Client: What is the target, and where does the binder sit?

Consultant: It is an ABM domain-containing protein from Actinomycetota, possibly just one domain of it. Our nanobody meets a site made of helices, strands and a loop.

Client: Here are the sequences, each numbered sequentially rather than by an antibody scheme.

Target: MMATQVVRHFSSAVDPSDVDRVRRLFLEDVRPAFAGLPGCLGIELLINVTSNAGGLVDGMAMSRWESREAMDDALASRGVQEALVRITQFLRQEPVTRTFEVTA

Starting nanobody: QVQLVEYGGGSVQAGGYLRLSCVASGSTSSIYTMGWYRQAPGKERELVASISKLGSTNYADSVKGRFTISRDNAKNTVYLQMNSLKPEDTAVYYCAAILIMTDRPNYWGQGTQVTVSS

Computed backbone of the complex, before any changes:
Amino acid sequence: MMATQVVRHFSSAVDPSDVDRVRRLFLEDVRPAFAGLPGCLGIELLINVTSNAGGLVDGMAMSRWESREAMDDALASRGVQEALVRITQFLRQEPVTRTFEVTA
Amino acid sequence: QVQLVEYGGGSVQAGGYLRLSCVASGSTSSIYTMGWYRQAPGKERELVASISKLGSTNYADSVKGRFTISRDNAKNTVYLQMNSLKPEDTAVYYCAAILIMTDRPNYWGQGTQVTVSS
Repeated sequence: MMATQVVRHFSSAVDPSDVDRVRRLFLEDVRPAFAGLPGCLGIELLINVTSNAGGLVDGMAMSRWESREAMDDALASRGVQEALVRITQFLRQEPVTRTFEVTA
Repeated sequence: QVQLVEYGGGSVQAGGYLRLSCVASGSTSSIYTMGWYRQAPGKERELVASISKLGSTNYADSVKGRFTISRDNAKNTVYLQMNSLKPEDTAVYYCAAILIMTDRPNYWGQGTQVTVSS
């Protein structure tokens, strides 16, 4: 059985004054919660450096997984959910999620 | 870890109205979006309306202008006001909860029957 790797994009925006706090919560809570899970190949927090008009900072959590099933299980797990709840209060834009298969 | 309980279903004549409620209990802090789905006999379960923690709403085209979803975060409760009901609205209505960063319902209620007769 060979499963296709997937990449998950979770995009939103935060107030500029919250960026450092969000980064710290990501490093201290989110990344460790993801790193311990089966099939997680990593997660990164990205900040948009090309658009800073309008008063919010765009960002994205990008994660890579051995399979869609591993991702779905991990994202629903208690540990990941407890970590993500701490970030949710800072979101000022409805999150957009997209999931991609790795084909090349 | 999340329980959803629906109530407010019943039978009503076409042109009438009903208000559904769904109370969430358990690990409710993880819930980002709550919503209502419905399933008529022999049909797939379909989204009716949803509302996010930030208040963003989404409605099926067939119910726009007739149904209104709202949320009371202090009571962990979501409501569906259903006006101008039609026989084609007859279905079992399910409350659903979607966790942050997931993209489909993670928890479902038991369902409540709504019947609209001509």

Consultant: All structures and binding effects here are computed estimates, which only experiments could confirm. Each step mutates the nanobody and is compared with the parent sequence, the best design so far.

Client: Start with D103N. This CDR3 aspartate forms a salt bridge with the target's R8.

Consultant: It is predicted to be helpful, and joins the parent sequence. Asparagine instead hydrogen-bonds to the target's T97, while the binder's S29 and I100 reach the target's V85. The binder's R104 also leaves the like-charged target R68, so the gain may come from the whole loop resettling.

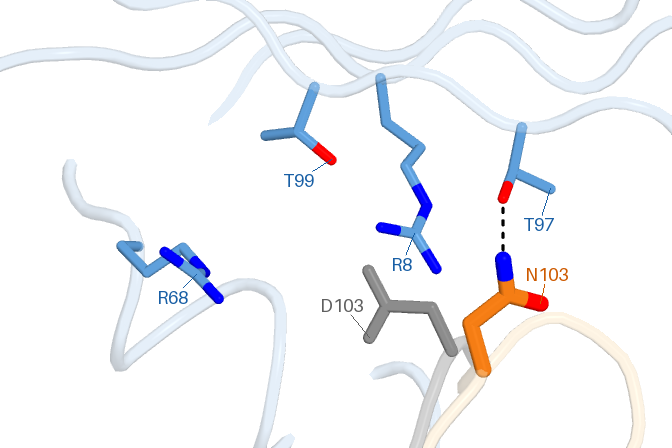
D103N beside target R8, R68 and T97, with the old side chain gray, the new one orange and target residues blue. In every panel, a dashed line is a polar contact in that particular model; a bond that most other predictions lack is treated as absent in the text.

Client: What about Y32K? In CDR1, the tyrosine hydrogen-bonds to the target's E94 and rests against P95.

Consultant: This is predicted to be very harmful, and no reliable binding arrangement emerges. A positive charge probably cannot replace the ring and its hydroxyl.

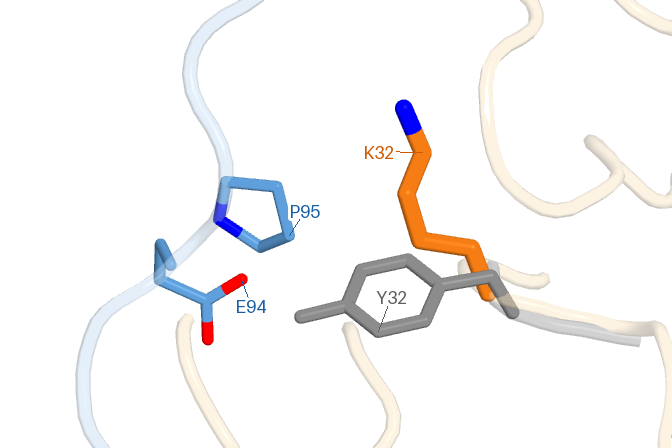
Y32K with target E94 and P95.

Client: And S29K+N103D? CDR1's S29 touches the target's V85, and N103 bonds to its T97.

Consultant: The pair is predicted to be harmful. Lysine still touches V85. Aspartate bridges to the target's R8 and R68 but lies near its acidic D72, a possible repulsion. Given the first step, aspartate is the likelier cause.

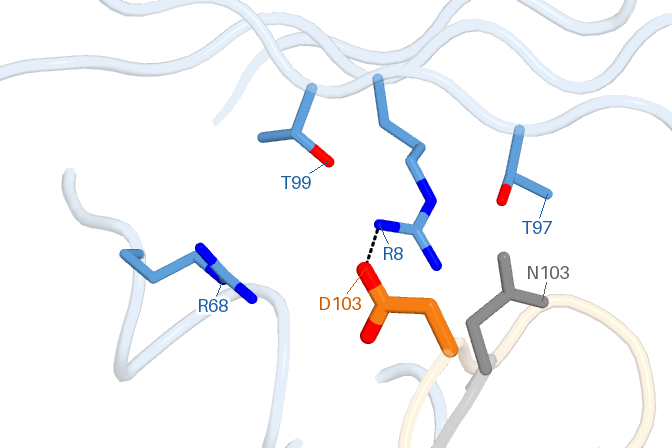
N103D with target R8, R68 and T97.

Client: M101F? This CDR3 methionine nestles against the target's F10, L75 and L84, its backbone bonded to R8.

Consultant: Expect it to be very harmful. Phenylalanine keeps the other contacts but loses L75, and the binder's S29 leaves the target's V85. A flexible chain seems to fit this hydrophobic patch better than a rigid ring.

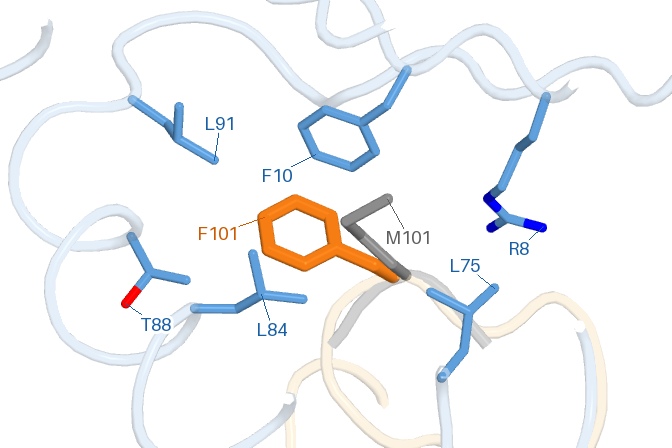
M101F with target R8, F10, L75 and L84.

Client: How about S29L+N103Q, again at the contacts with the target's V85 and T97?

Consultant: Together they are predicted to be strongly harmful. Leucine finds no stable partner, and glutamine touches T97 without a hydrogen bond. The nanobody shifts, pulling its Y32 off the target's E94 and P95, which may outweigh the new contacts it makes.

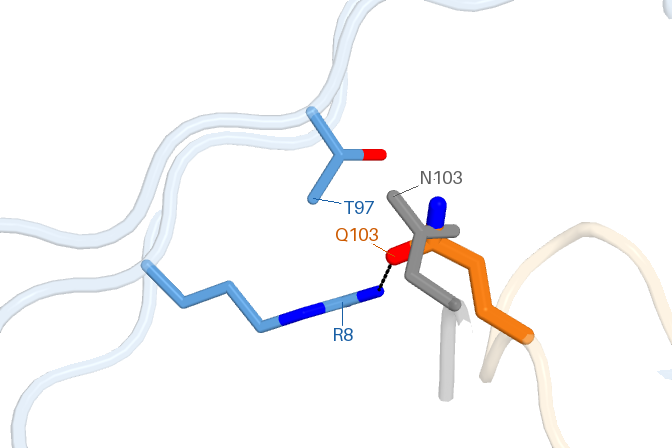
N103Q with target R8 and T97.

Client: S52Y+M101Y? CDR2's S52 hydrogen-bonds to the target's E94, and M101 occupies the hydrophobic patch.

Consultant: The prediction is again very harmful. Y52 touches E94 without that bond. Y101 keeps methionine's contacts and adds the target's F34 and S63, so contacts alone explain little, though a ring at 101 may again fit poorly.

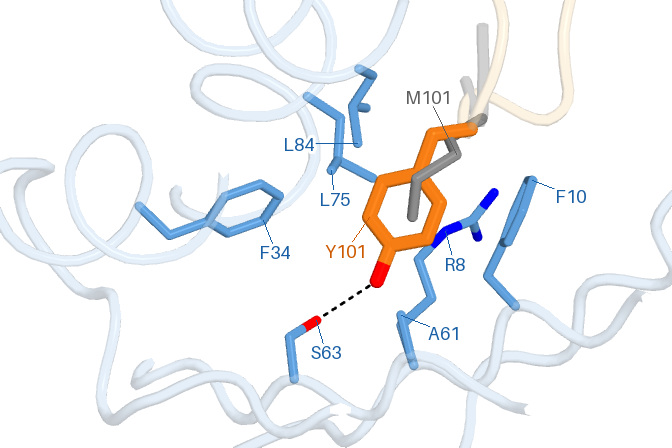
M101Y with target R8, F10, F34, S63, L75 and L84.

Client: What does L54I do? The CDR2 leucine lies along the target's Q93 and E94.

Consultant: It is predicted to be harmful. Isoleucine holds E94 but loses Q93, perhaps because branching nearer the backbone suits this loop less well.

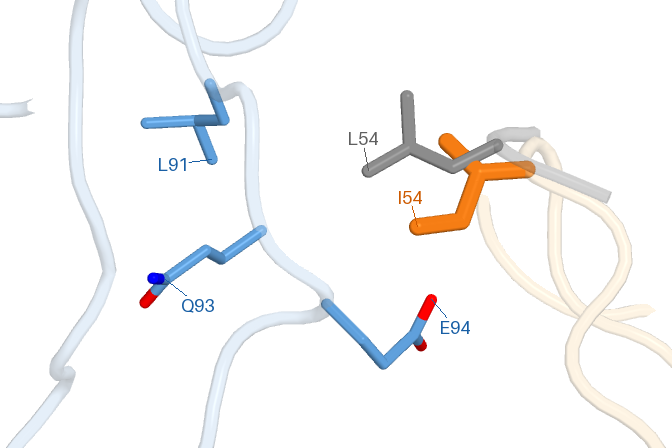
L54I with target L91, Q93 and E94.

Client: And S29K+S52R, where the serines meet the target's V85 and E94, respectively?

Consultant: This combination is predicted to be helpful, and both mutations enter the parent sequence. K29 stays on V85. R52 lies against E94, plausibly complementing its charge, and hydrogen-bonds to the target's P95 backbone. The binder's L54 adds contact with the target's R92 and a backbone bond to E94. Neither mutation can be credited alone.

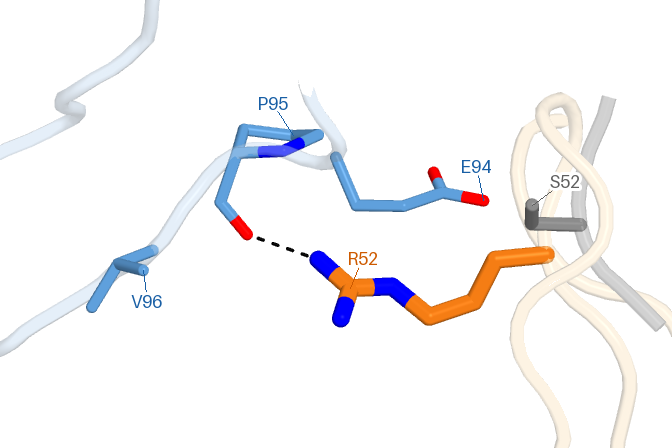
S52R with target E94, P95 and V96.

Client: S27Y+G55E? CDR1's S27 has no lasting contact, while CDR2's G55 bonds through its backbone to the target's E94.

Consultant: These are predicted to be harmless, with no clear gain, so the parent sequence stays. Tyrosine reaches the target's R78 and E82, and glutamate retains the backbone bond. Extra contact at the rim apparently need not help.

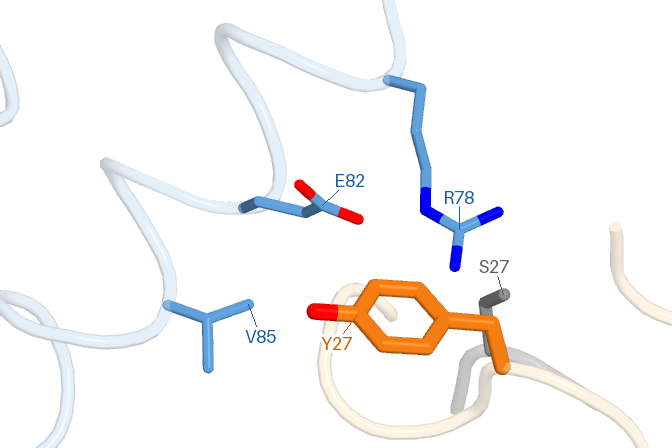
S27Y with target R78, E82 and V85.

Client: Take K53R+L99Y. CDR2's K53 grazes the target's T88 and E94, and CDR3's L99 leans on its Q81.

Consultant: That pairing is predicted to be very harmful. Arginine bonds to the T88 backbone and tyrosine adds the target's A76. However, the binder's K29 and I100 lose the target's V85, and its S30 loses Q81. The bulkier residues may unseat their neighbors.

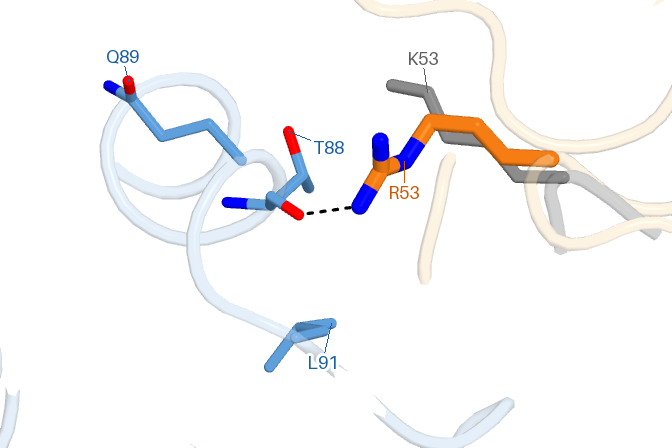
K53R with target T88, Q89 and L91.

Client: What about G55K+I100K? G55 bonds to the target's E94. CDR3's I100 presses on the target's L84, V85 and T88, with a backbone bond to Q81.

Consultant: They are expected to be very harmful, leaving no dependable model of the complex. Putting a charge against that largely hydrophobic surface is a plausible cause, but G55K could contribute.

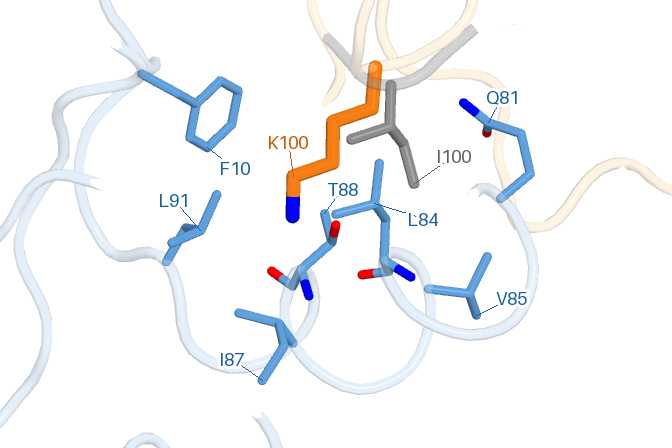
I100K laid onto the earlier design's pose, with target Q81, L84, V85 and T88.

Client: Y32W? The tyrosine now touches the target's E94 and P95, still hydrogen-bonding to E94.

Consultant: Tryptophan is predicted to be harmful. It preserves a bond to E94 and reaches the target's T88 and L91, but the binder's I100 trades the target's V85 for F10. The larger ring may disturb nearby packing.

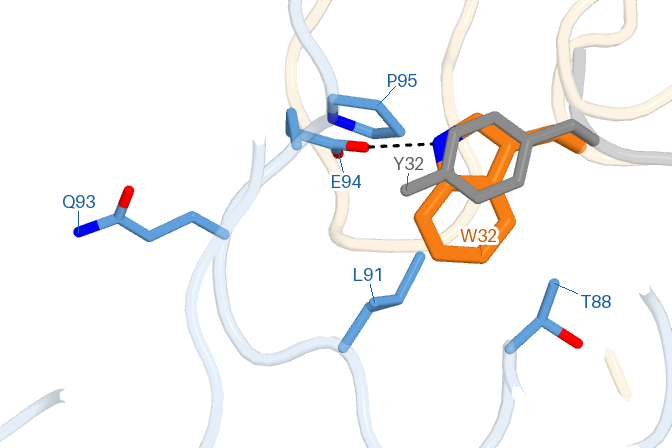
Y32W with target T88, L91, E94 and P95.

Client: And L54K? Leucine now spans the target's R92, Q93 and E94.

Consultant: This one is predicted to be strongly harmful. Lysine gains a bond to the target's L91 backbone but loses R92. Considering isoleucine too, leucine's shape and neutrality both seem to matter.

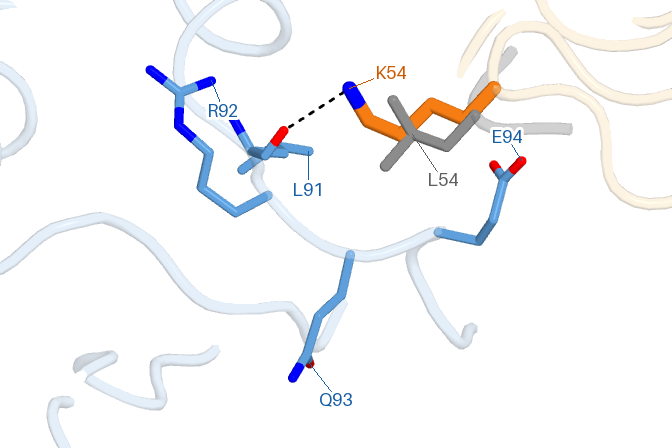
L54K with target L91, R92, Q93 and E94.

Client: S30L+N106K? CDR1's S30 touches the target's Q81, and CDR3's N106 just brushes its A76.

Consultant: The predicted effect is very harmful. Leucine adds the target's R78, and lysine remains marginal. The binder's I100 again swaps the target's V85 for F10, hinting at disturbed packing, though either mutation could be responsible.

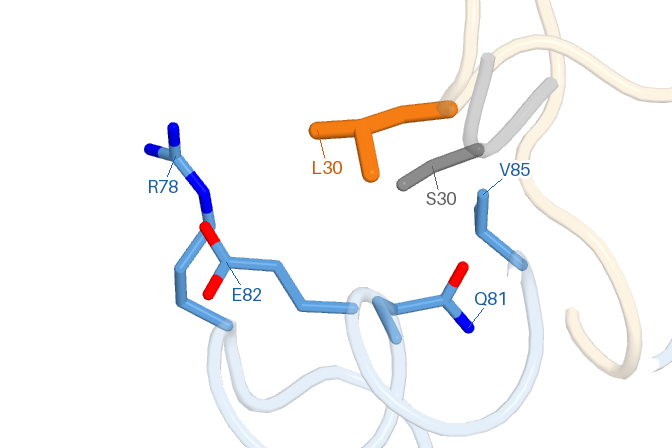
S30L with target R78, Q81, E82 and V85.

Client: How does I100H fare, replacing the isoleucine on the target's L84, V85 and T88?

Consultant: It is predicted to be very harmful. Histidine hydrogen-bonds to T88 but loses V85, and the binder's S30 leaves the target's Q81. This surface seems to prefer an aliphatic side chain to a polar one.

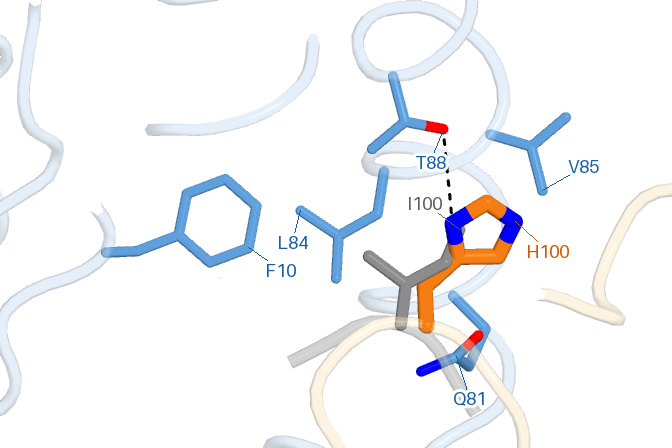
I100H with target Q81, L84, V85 and T88.

Client: What of Y32F, which removes the hydroxyl bonded to the target's E94?

Consultant: Even this small change is predicted to be very harmful. The ring touches the target's L91 and P95 but loses E94. Since tryptophan keeps that bond and suffers less, the position probably needs an aromatic hydrogen-bond donor.

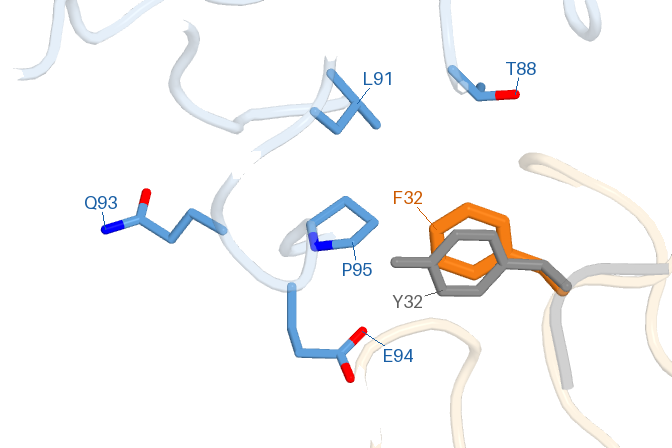
Y32F with target L91, E94 and P95.

Client: And L99M+R104L? L99 touches the target's Q81, and CDR3's R104 forms a salt bridge with its D72.

Consultant: These are predicted to be strongly harmful. Methionine keeps Q81, whereas leucine finds no steady partner. The lost salt bridge is the likelier explanation, although its effect is not isolated.

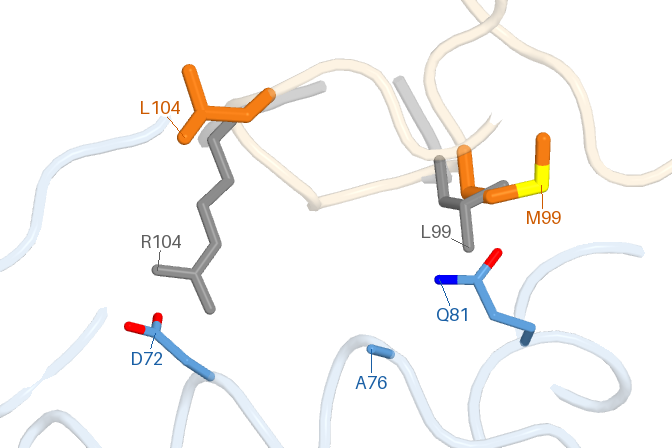
L99M+R104L with target D72, A76 and Q81.

Client: Which design comes out best overall?

Consultant: The one carrying S29K+S52R+D103N. It is predicted to be far better than the start, with a confidently modelled interface.

Final nanobody: QVQLVEYGGGSVQAGGYLRLSCVASGSTKSIYTMGWYRQAPGKERELVASIRKLGSTNYADSVKGRFTISRDNAKNTVYLQMNSLKPEDTAVYYCAAILIMTNRPNYWGQGTQVTVSS

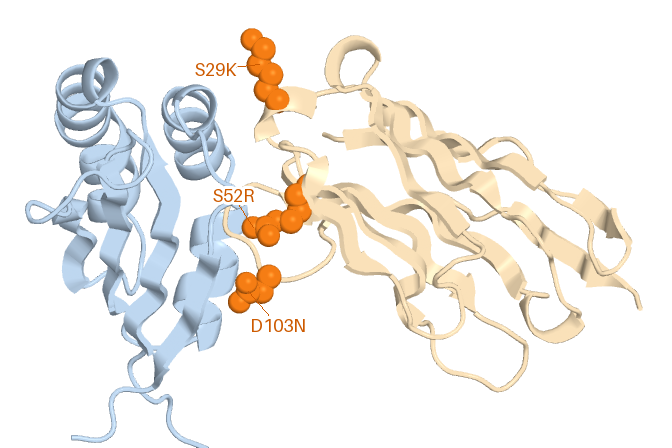
The whole final complex, with the target pale blue, the binder pale orange and side chains that differ from the start as orange spheres.

Client: So what does this target want from a binder?

Consultant: The predictions favor two anchors. In CDR3, aliphatic I100 and flexible M101 cover the target's F10, L75, L84, V85 and T88, flanked by neutral asparagine at 103 and R104 paired with the target's D72. Around the target's E94 loop, they favor the binder's Y32 for its ring and hydroxyl, L54 for its shape, and R52, which is supported only together with K29.

They disfavor polar residues at binder position 100, rings at 101, aspartate at 103, lysine at 32 or 54, and losing the hydrogen bond from 32. Added contacts seldom compensate, in these predictions, for disturbing either anchor.